Editing an antibody Fv against a DUF7508 domain-containing protein

Target, a DUF7508 domain-containing protein: MPLQKPWRDLERGTLSSVPDRPGIYELGDGSGTVQSVGHGVLRDEVKTALAYGDAESVRWEETHTLEQAESLADEHRERLE

Starting Fv, numbered sequentially along each chain: VH: QVQLQESGPGLVKPSETLSLTCTVSGFSATSFNIHWVRQAPGKGLEWLGVIRRSGKTGYNTPFTSRLTISVDTSKNQFSLKLSSVTAADTAVYYCARISRKDGDHWGQGTLVTVSS VL: EIVLTQSPDFQSVTPKEKVTITCRASQSELSVFHWYQQKPDQSPKLLIKHATTLESGIPSRFSGSGSGTDFTLTINSLEAEDAATYYCQQLTQDSSTFGQGTKLEIK

The predicted pose of the binder on its target:
Amino acid sequence: MPLQKPWRDLERGTLSSVPDRPGIYELGDGSGTVQSVGHGVLRDEVKTALAYGDAESVRWEETHTLEQAESLADEHRERLE
Amino acid sequence: QVQLQESGPGLVKPSETLSLTCTVSGFSATSFNIHWVRQAPGKGLEWLGVIRRSGKTGYNTPFTSRLTISVDTSKNQFSLKLSSVTAADTAVYYCARISRKDGDHWGQGTLVTVSS
Amino acid sequence: EIVLTQSPDFQSVTPKEKVTITCRASQSELSVFHWYQQKPDQSPKLLIKHATTLESGIPSRFSGSGSGTDFTLTINSLEAEDAATYYCQQLTQDSSTFGQGTKLEIK
């Protein structure tokens, strides 16, 4: 099941809105289609995605721990595959 | 299978424009960023530029006035044009798909010699 | 402009030895860091992505470390096929730079 969060443009200005906290995230192609699912410290993950520049949008959900984020990401990734 | 293949003239005269194509297969030209890299004989790798899947380009600073990178999505082809060439532009030229999630894919490279 | 400076430029090594190659970036930015291997007449081959992540199919004797401006590629027990030139790369969404290269030869 995709994250129930609004898409944000993947650009440098968006980083200030991304928490420096554990979470799950989705990267998209700008059409509403999920390209990939990941987890980690959200700000670090979004910085990496921004550097590659091969996604157009991002959305995320904060979690309490990295372990929770990983479990959720594995579930979401399985549904994409 | 993902493949990239560079092609173009092997010899270009000084002051003319070097034109190369990168024909890709196994993926859509609208779905990935493509980088151009060159390597002068016996020298290191030199990044030239990128065209992003959005069509936006980024160029290495010394080349901003001479370099154009473009895409023809109907032909699944990327192009590089470098104007006003000199002997210093003699190199093997590569196109490469470098992405966050997938592994790297590089073409075999094509040698371009700039000589009278 | 980010300049990547590798050390050493050249190293002659004995098989089974540990090899360390360093790369220093002139500044830290929103970037990712890669290591490549290149053998004569071949295209570059990705070894390490994101400074530390071993690419699929690359032997575990290769490892990467570092962050910020200082990065290291380590070959734990050198093998003959590891004779090659190694490059570091820093990449941002619209820019990239390679180090000058480090050539490894077998004694």

Every structure and binding outcome here is a computed prediction, not a measurement.

1. Heavy R100, in CDR-H3, lies against target L27, A49 and Y52 and hydrogen-bonds to S36 and D54. Light V32, in CDR-L1, touches target T48, A51 and Y52. Which direction does binding move from the starting baseline with heavy R100G and light V32Y? Prediction: Sharply downward. The binder cannot be placed reliably on the target. Losing the arginine's reach, crowding the valine's site, or both could be responsible.

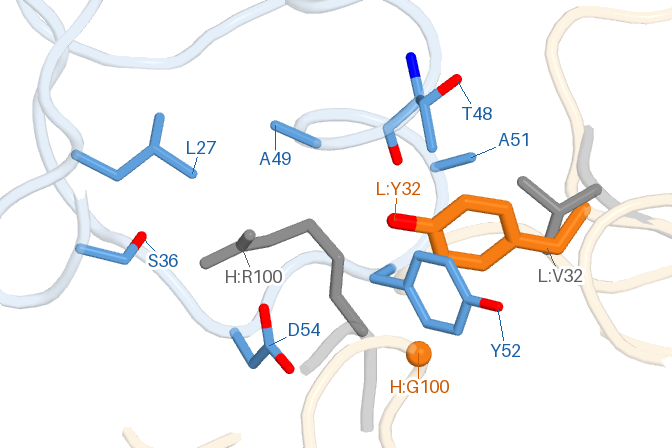
Heavy R100G and light V32Y near target S36, T48 and Y52, with old side chains gray, new ones orange and target residues blue. These views use one predicted model apiece and draw its polar contacts as dashes; the text goes by what most predictions agree on, which may be fewer bonds.

2. In CDR-H2, heavy R52 grazes target G53, while heavy R53 rests on target D54 and hydrogen-bonds to its backbone. How do heavy R52L and R53N alter recognition? Prediction: Recognition worsens greatly. No dependable bound arrangement emerges. Removing positive charge beside an acidic stretch of the target is a plausible cause, though the edits cannot be separated.

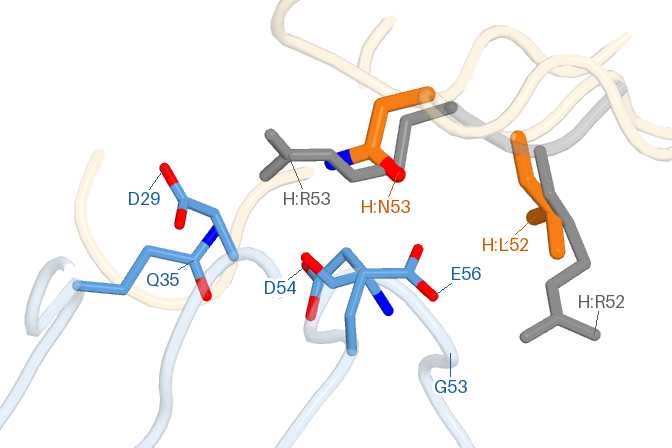
Heavy R52L and R53N near target G53, D54 and E56.

3. Were the binder to carry only light V32Y, replacing the valine against target T48, A51 and Y52, how would it fare? Prediction: Likely far worse than the baseline. Its placement is again uncertain, probably because the ring is too large for the space against this helix. This edit alone could account for step 1, leaving the cost of heavy R100G unknown.

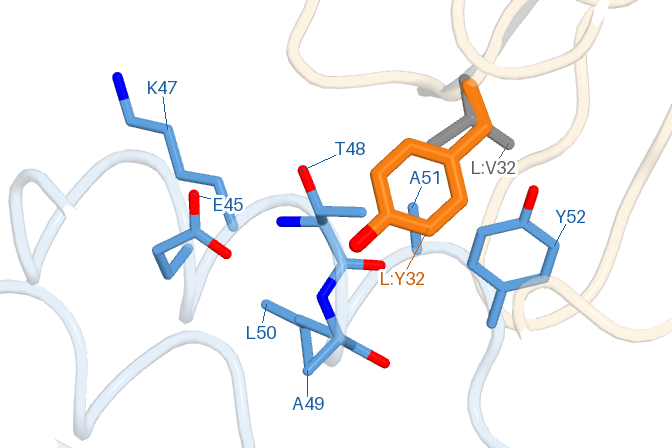
Light V32Y beside target T48, A51 and Y52.

4. Heavy S54, in CDR-H2, just reaches target E56, and heavy K101, in CDR-H3, skims target Q35 and S36. Which way does binding move with heavy S54N and K101N? Prediction: Upward, and both edits enter the baseline. Heavy N54 hydrogen-bonds to target E56, while heavy N101 only brushes target S36. Heavy R100 gains a salt bridge to target E45 but leaves L27, and light Q93 leaves target L50. Asparagine's longer reach than serine may help, as may the salt bridge, but neither edit earns sole credit.

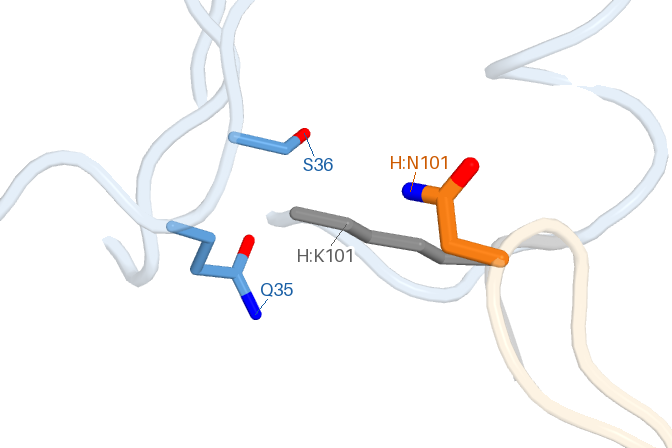
Heavy K101N near target Q35 and S36.

5. Heavy N54 now bonds to target E56. Heavy R100 pairs with target E45, hydrogen-bonds to Y25 and D54, and lies along T48, A49 and Y52. What do heavy N54S and R100F do to recognition? Prediction: It becomes much worse. The serine makes no lasting contact, and the phenylalanine keeps only target Y52 and the backbone bond to D54. Lost polar contacts probably outweigh a new salt bridge between heavy R53 and target E56.

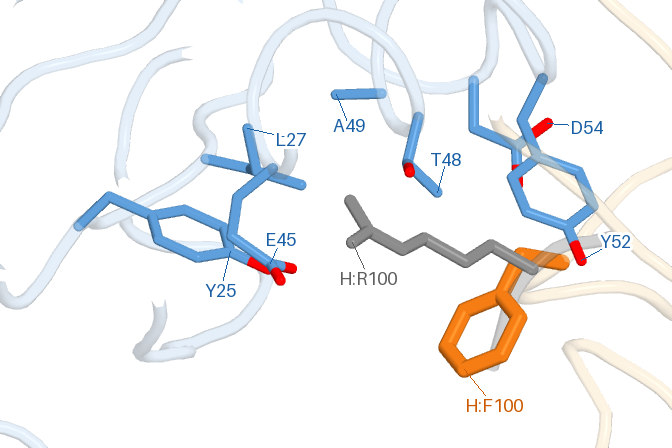
Heavy R100F among target Y25, E45, Y52 and D54.

6. Heavy F32, in CDR-H1, has no consistent contact with the target. How would a binder carrying heavy F32Y fare? Prediction: Likely on par with the baseline, which stays as it is. The tyrosine also makes no lasting contact, so its hydroxyl presumably adds little here.

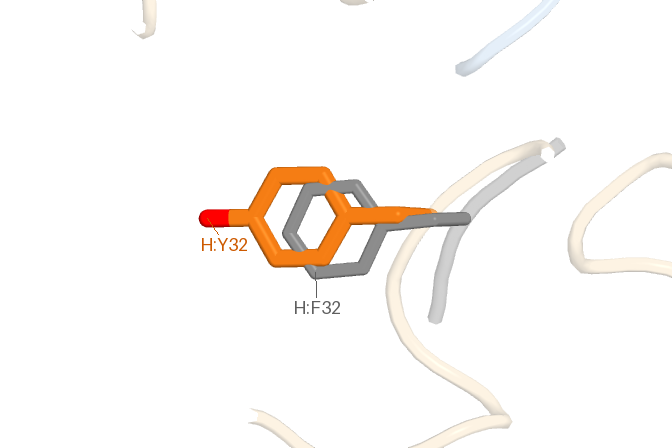
Heavy F32Y, with no target residue close enough to draw.

7. Heavy R100 holds its salt bridge to target E45, and light T92, in CDR-L3, grazes target A51. Where does binding go with heavy R100Y and light T92S? Prediction: Downward. The tyrosine hydrogen-bonds to target Y25 and E45, keeps the backbone bond to D54 and touches L27, T48, A49 and Y52. The serine still grazes target A51. A neutral hydroxyl may be a poor substitute for a positive charge beside glutamate, although this pair does not isolate that effect.

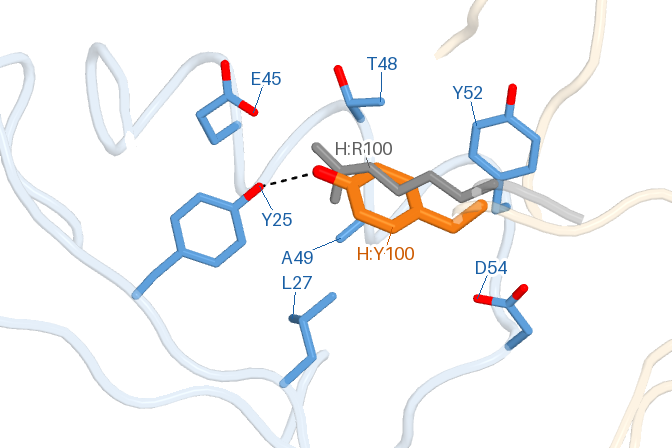
Heavy R100Y among target Y25, L27, E45 and Y52.

8. Heavy F32 makes no regular target contact, and light T92 only skims target A51. How do heavy F32Y and light T92S together alter recognition? Prediction: Recognition improves, and both edits join the baseline. Their contacts are unchanged and do not explain the gain. Comparison with step 6 points to light T92S, acting either alone or with the tyrosine.

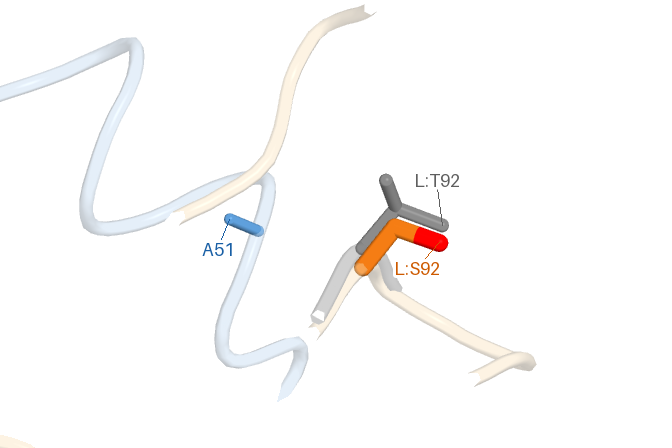
Light T92S beside target A51.

9. Heavy R52 now hydrogen-bonds to the backbone of target G53, while heavy R100 engages target Y25, E45, T48 and Y52. How would the binder fare with heavy R52T and R100Y? Prediction: Likely far worse than the baseline. The threonine loses touch with the target, and the tyrosine has only target Y52 and a backbone bond to D54. Light L30 and V32 also lose some packing. Heavy R53 gains a salt bridge to target E56, but this apparently cannot offset removing both long, charged hydrogen-bond donors.

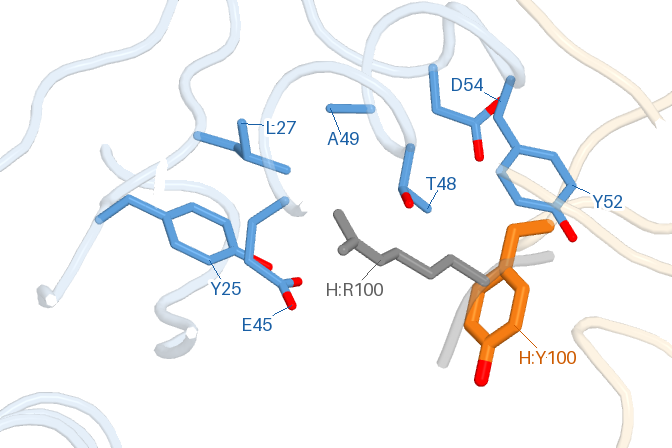
Heavy R100Y near target E45, Y52 and D54.

10. Light S31, in CDR-L1, makes glancing contact with target A51. Which direction does binding move with light S31V? Prediction: Nowhere; it stays about flat, and the edit is not kept. The valine settles against target K47 and T48, and heavy N54 against target E56, but light L30 lets go of target R12, L15 and K47. The gains and losses seem to cancel.

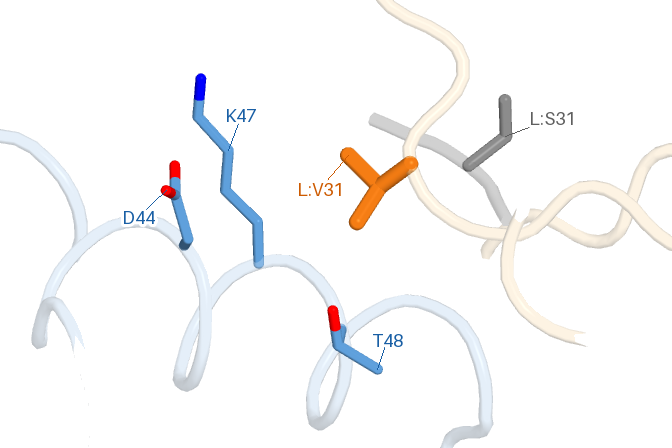
Light S31V near target D44, K47 and T48.

11. Light L30 leans on target R12, L15 and K47, next to light S31 at the fringe of target A51. How do light L30W and S31L affect recognition? Prediction: It is essentially unchanged, and the baseline stands. The tryptophan lies against target D44 and K47, while the leucine finds no stable partner. This part of CDR-L1 appears to accept several ways of packing.

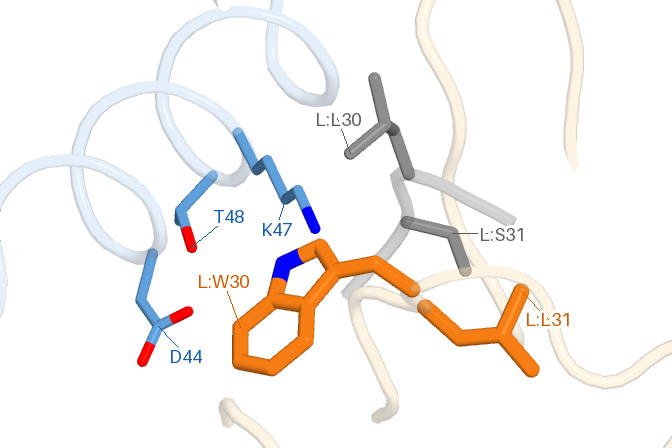
Light L30W and S31L near target D44, K47 and T48.

12. Heavy S99, in CDR-H3, brushes target Y52, which light V32 contacts along with target T48 and A51. Were the binder to carry heavy S99F and light V32M, how would it compare? Prediction: Likely far worse than the baseline. There is no trustworthy complex from which to read contacts. Both edits add bulk near target Y52, so either could crowd it.

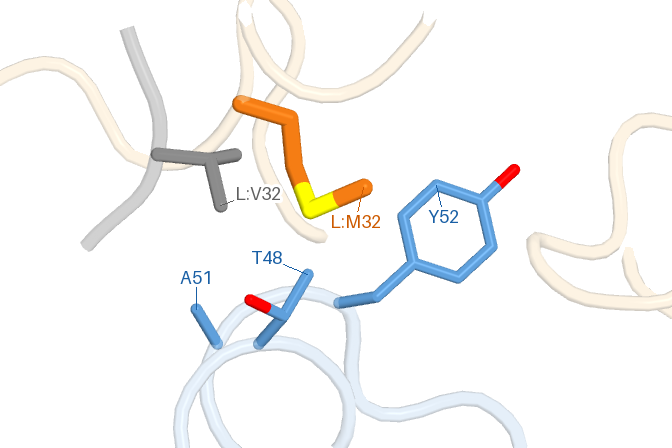
Light V32M beside target T48, A51 and Y52.

13. Light L91, in CDR-L3, sits against target Y52. Which way does binding move with light L91Y? Prediction: Downward. The new ring still touches target Y52, but heavy R100 loses a hydrogen bond to the backbone of target E45, and light L30 loses target L15. The larger, stiffer side chain may disturb the fit of the surrounding loops.

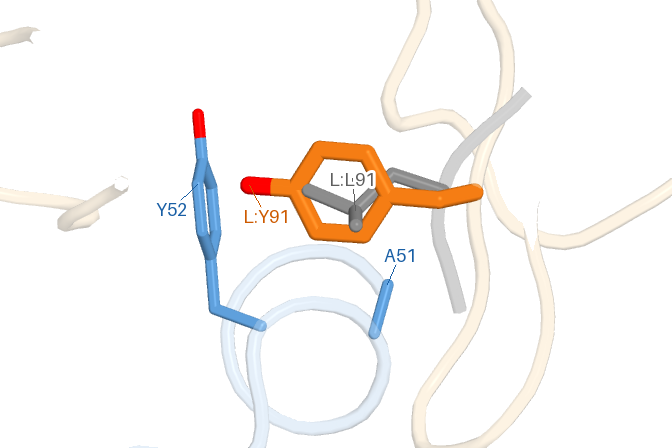
Light L91Y beside target A51 and Y52.

14. Heavy S99 lightly touches target Y52, and heavy R100 bonds to target Y25 and E45 while resting on T48 and Y52. How do heavy S99I and R100V change recognition? Prediction: It worsens greatly. The binder's position becomes uncertain. These branched, nonpolar side chains cannot reproduce the arginine's polar bonds and may also distort the loop.

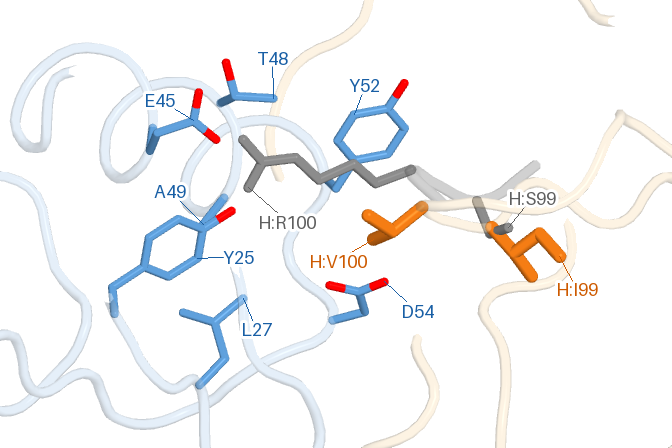
Heavy S99I and R100V near target Y25, E45 and Y52.

15. Light V32 and L91 both press against target Y52, with the valine also reaching target T48 and A51. How would a binder with light V32S and L91F fare? Prediction: Likely far worse than the baseline. No convincing placement is found. Serine gives up nonpolar surface, and phenylalanine adds a ring where tyrosine fared poorly, so both may contribute.

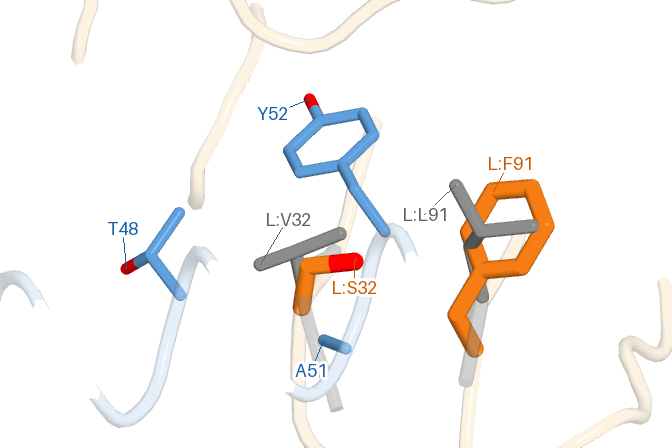
Light V32S and L91F around target T48, A51 and Y52.

16. Heavy G58, in CDR-H2, has no persistent target contact. Which direction does binding move with heavy G58D? Prediction: Upward, and the edit enters the baseline. The aspartate forms a salt bridge with target R12, and the binder shifts. Heavy R52 and R53 gain hydrogen bonds to the backbones of target L50 and G53, respectively, while those from heavy N33 to target Y52 and heavy N54 to target E56 disappear. The new charge pair probably drives the gain, despite heavy R52 now lying near the equally positive target R12.

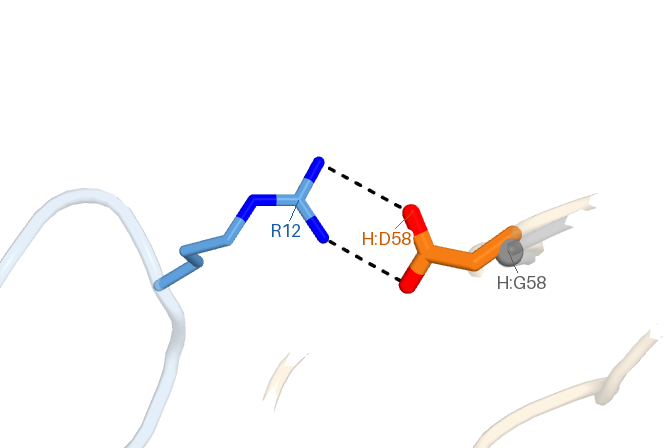
Heavy G58D beside target R12.

The best design overall carries heavy F32Y, S54N, G58D and K101N with light T92S. It is predicted to bind far better than the start, through a confidently modelled interface.

Final Fv: VH: QVQLQESGPGLVKPSETLSLTCTVSGFSATSYNIHWVRQAPGKGLEWLGVIRRNGKTDYNTPFTSRLTISVDTSKNQFSLKLSSVTAADTAVYYCARISRNDGDHWGQGTLVTVSS VL: EIVLTQSPDFQSVTPKEKVTITCRASQSELSVFHWYQQKPDQSPKLLIKHATTLESGIPSRFSGSGSGTDFTLTINSLEAEDAATYYCQQLSQDSSTFGQGTKLEIK

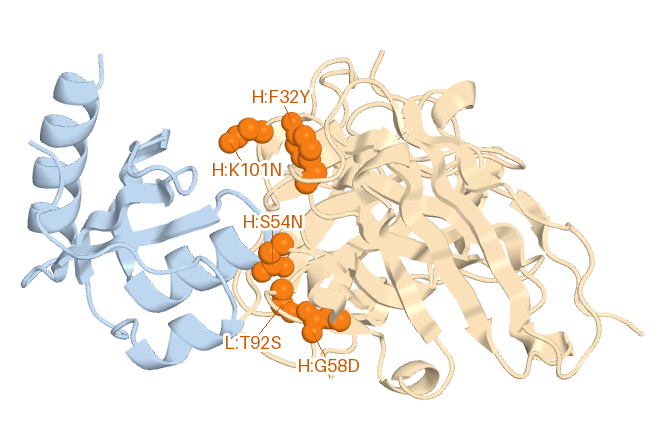
The whole final complex, with the target pale blue, the binder pale orange and side chains that differ from the start as orange spheres.

Against this target, the predictions favor a close fit around target Y52, supplied by light V32, H34, H50 and L91 together with heavy R100. They prefer valine at light 32 and leucine at light 91, both modest aliphatic side chains, and light H34 contributes a hydrogen bond. Light 30 and 31 appear more tolerant.

Around that core they favor complementary charges. In the final model, heavy R53 pairs with target E56, heavy K56 with target E11, heavy D58 with target R12, and heavy R100 with target D54 in place of E45. Light Q93 and D94 also lie against target R12. Asparagines at heavy 54 and 101 are favored as a pair, as is light S92 with heavy Y32.

The predictions argue against aromatic bulk at light 32 or 91 and against giving up the arginines at heavy 52, 53 and 100. They also caution against enlarging heavy S99, although the evidence at these heavy positions comes only from paired edits.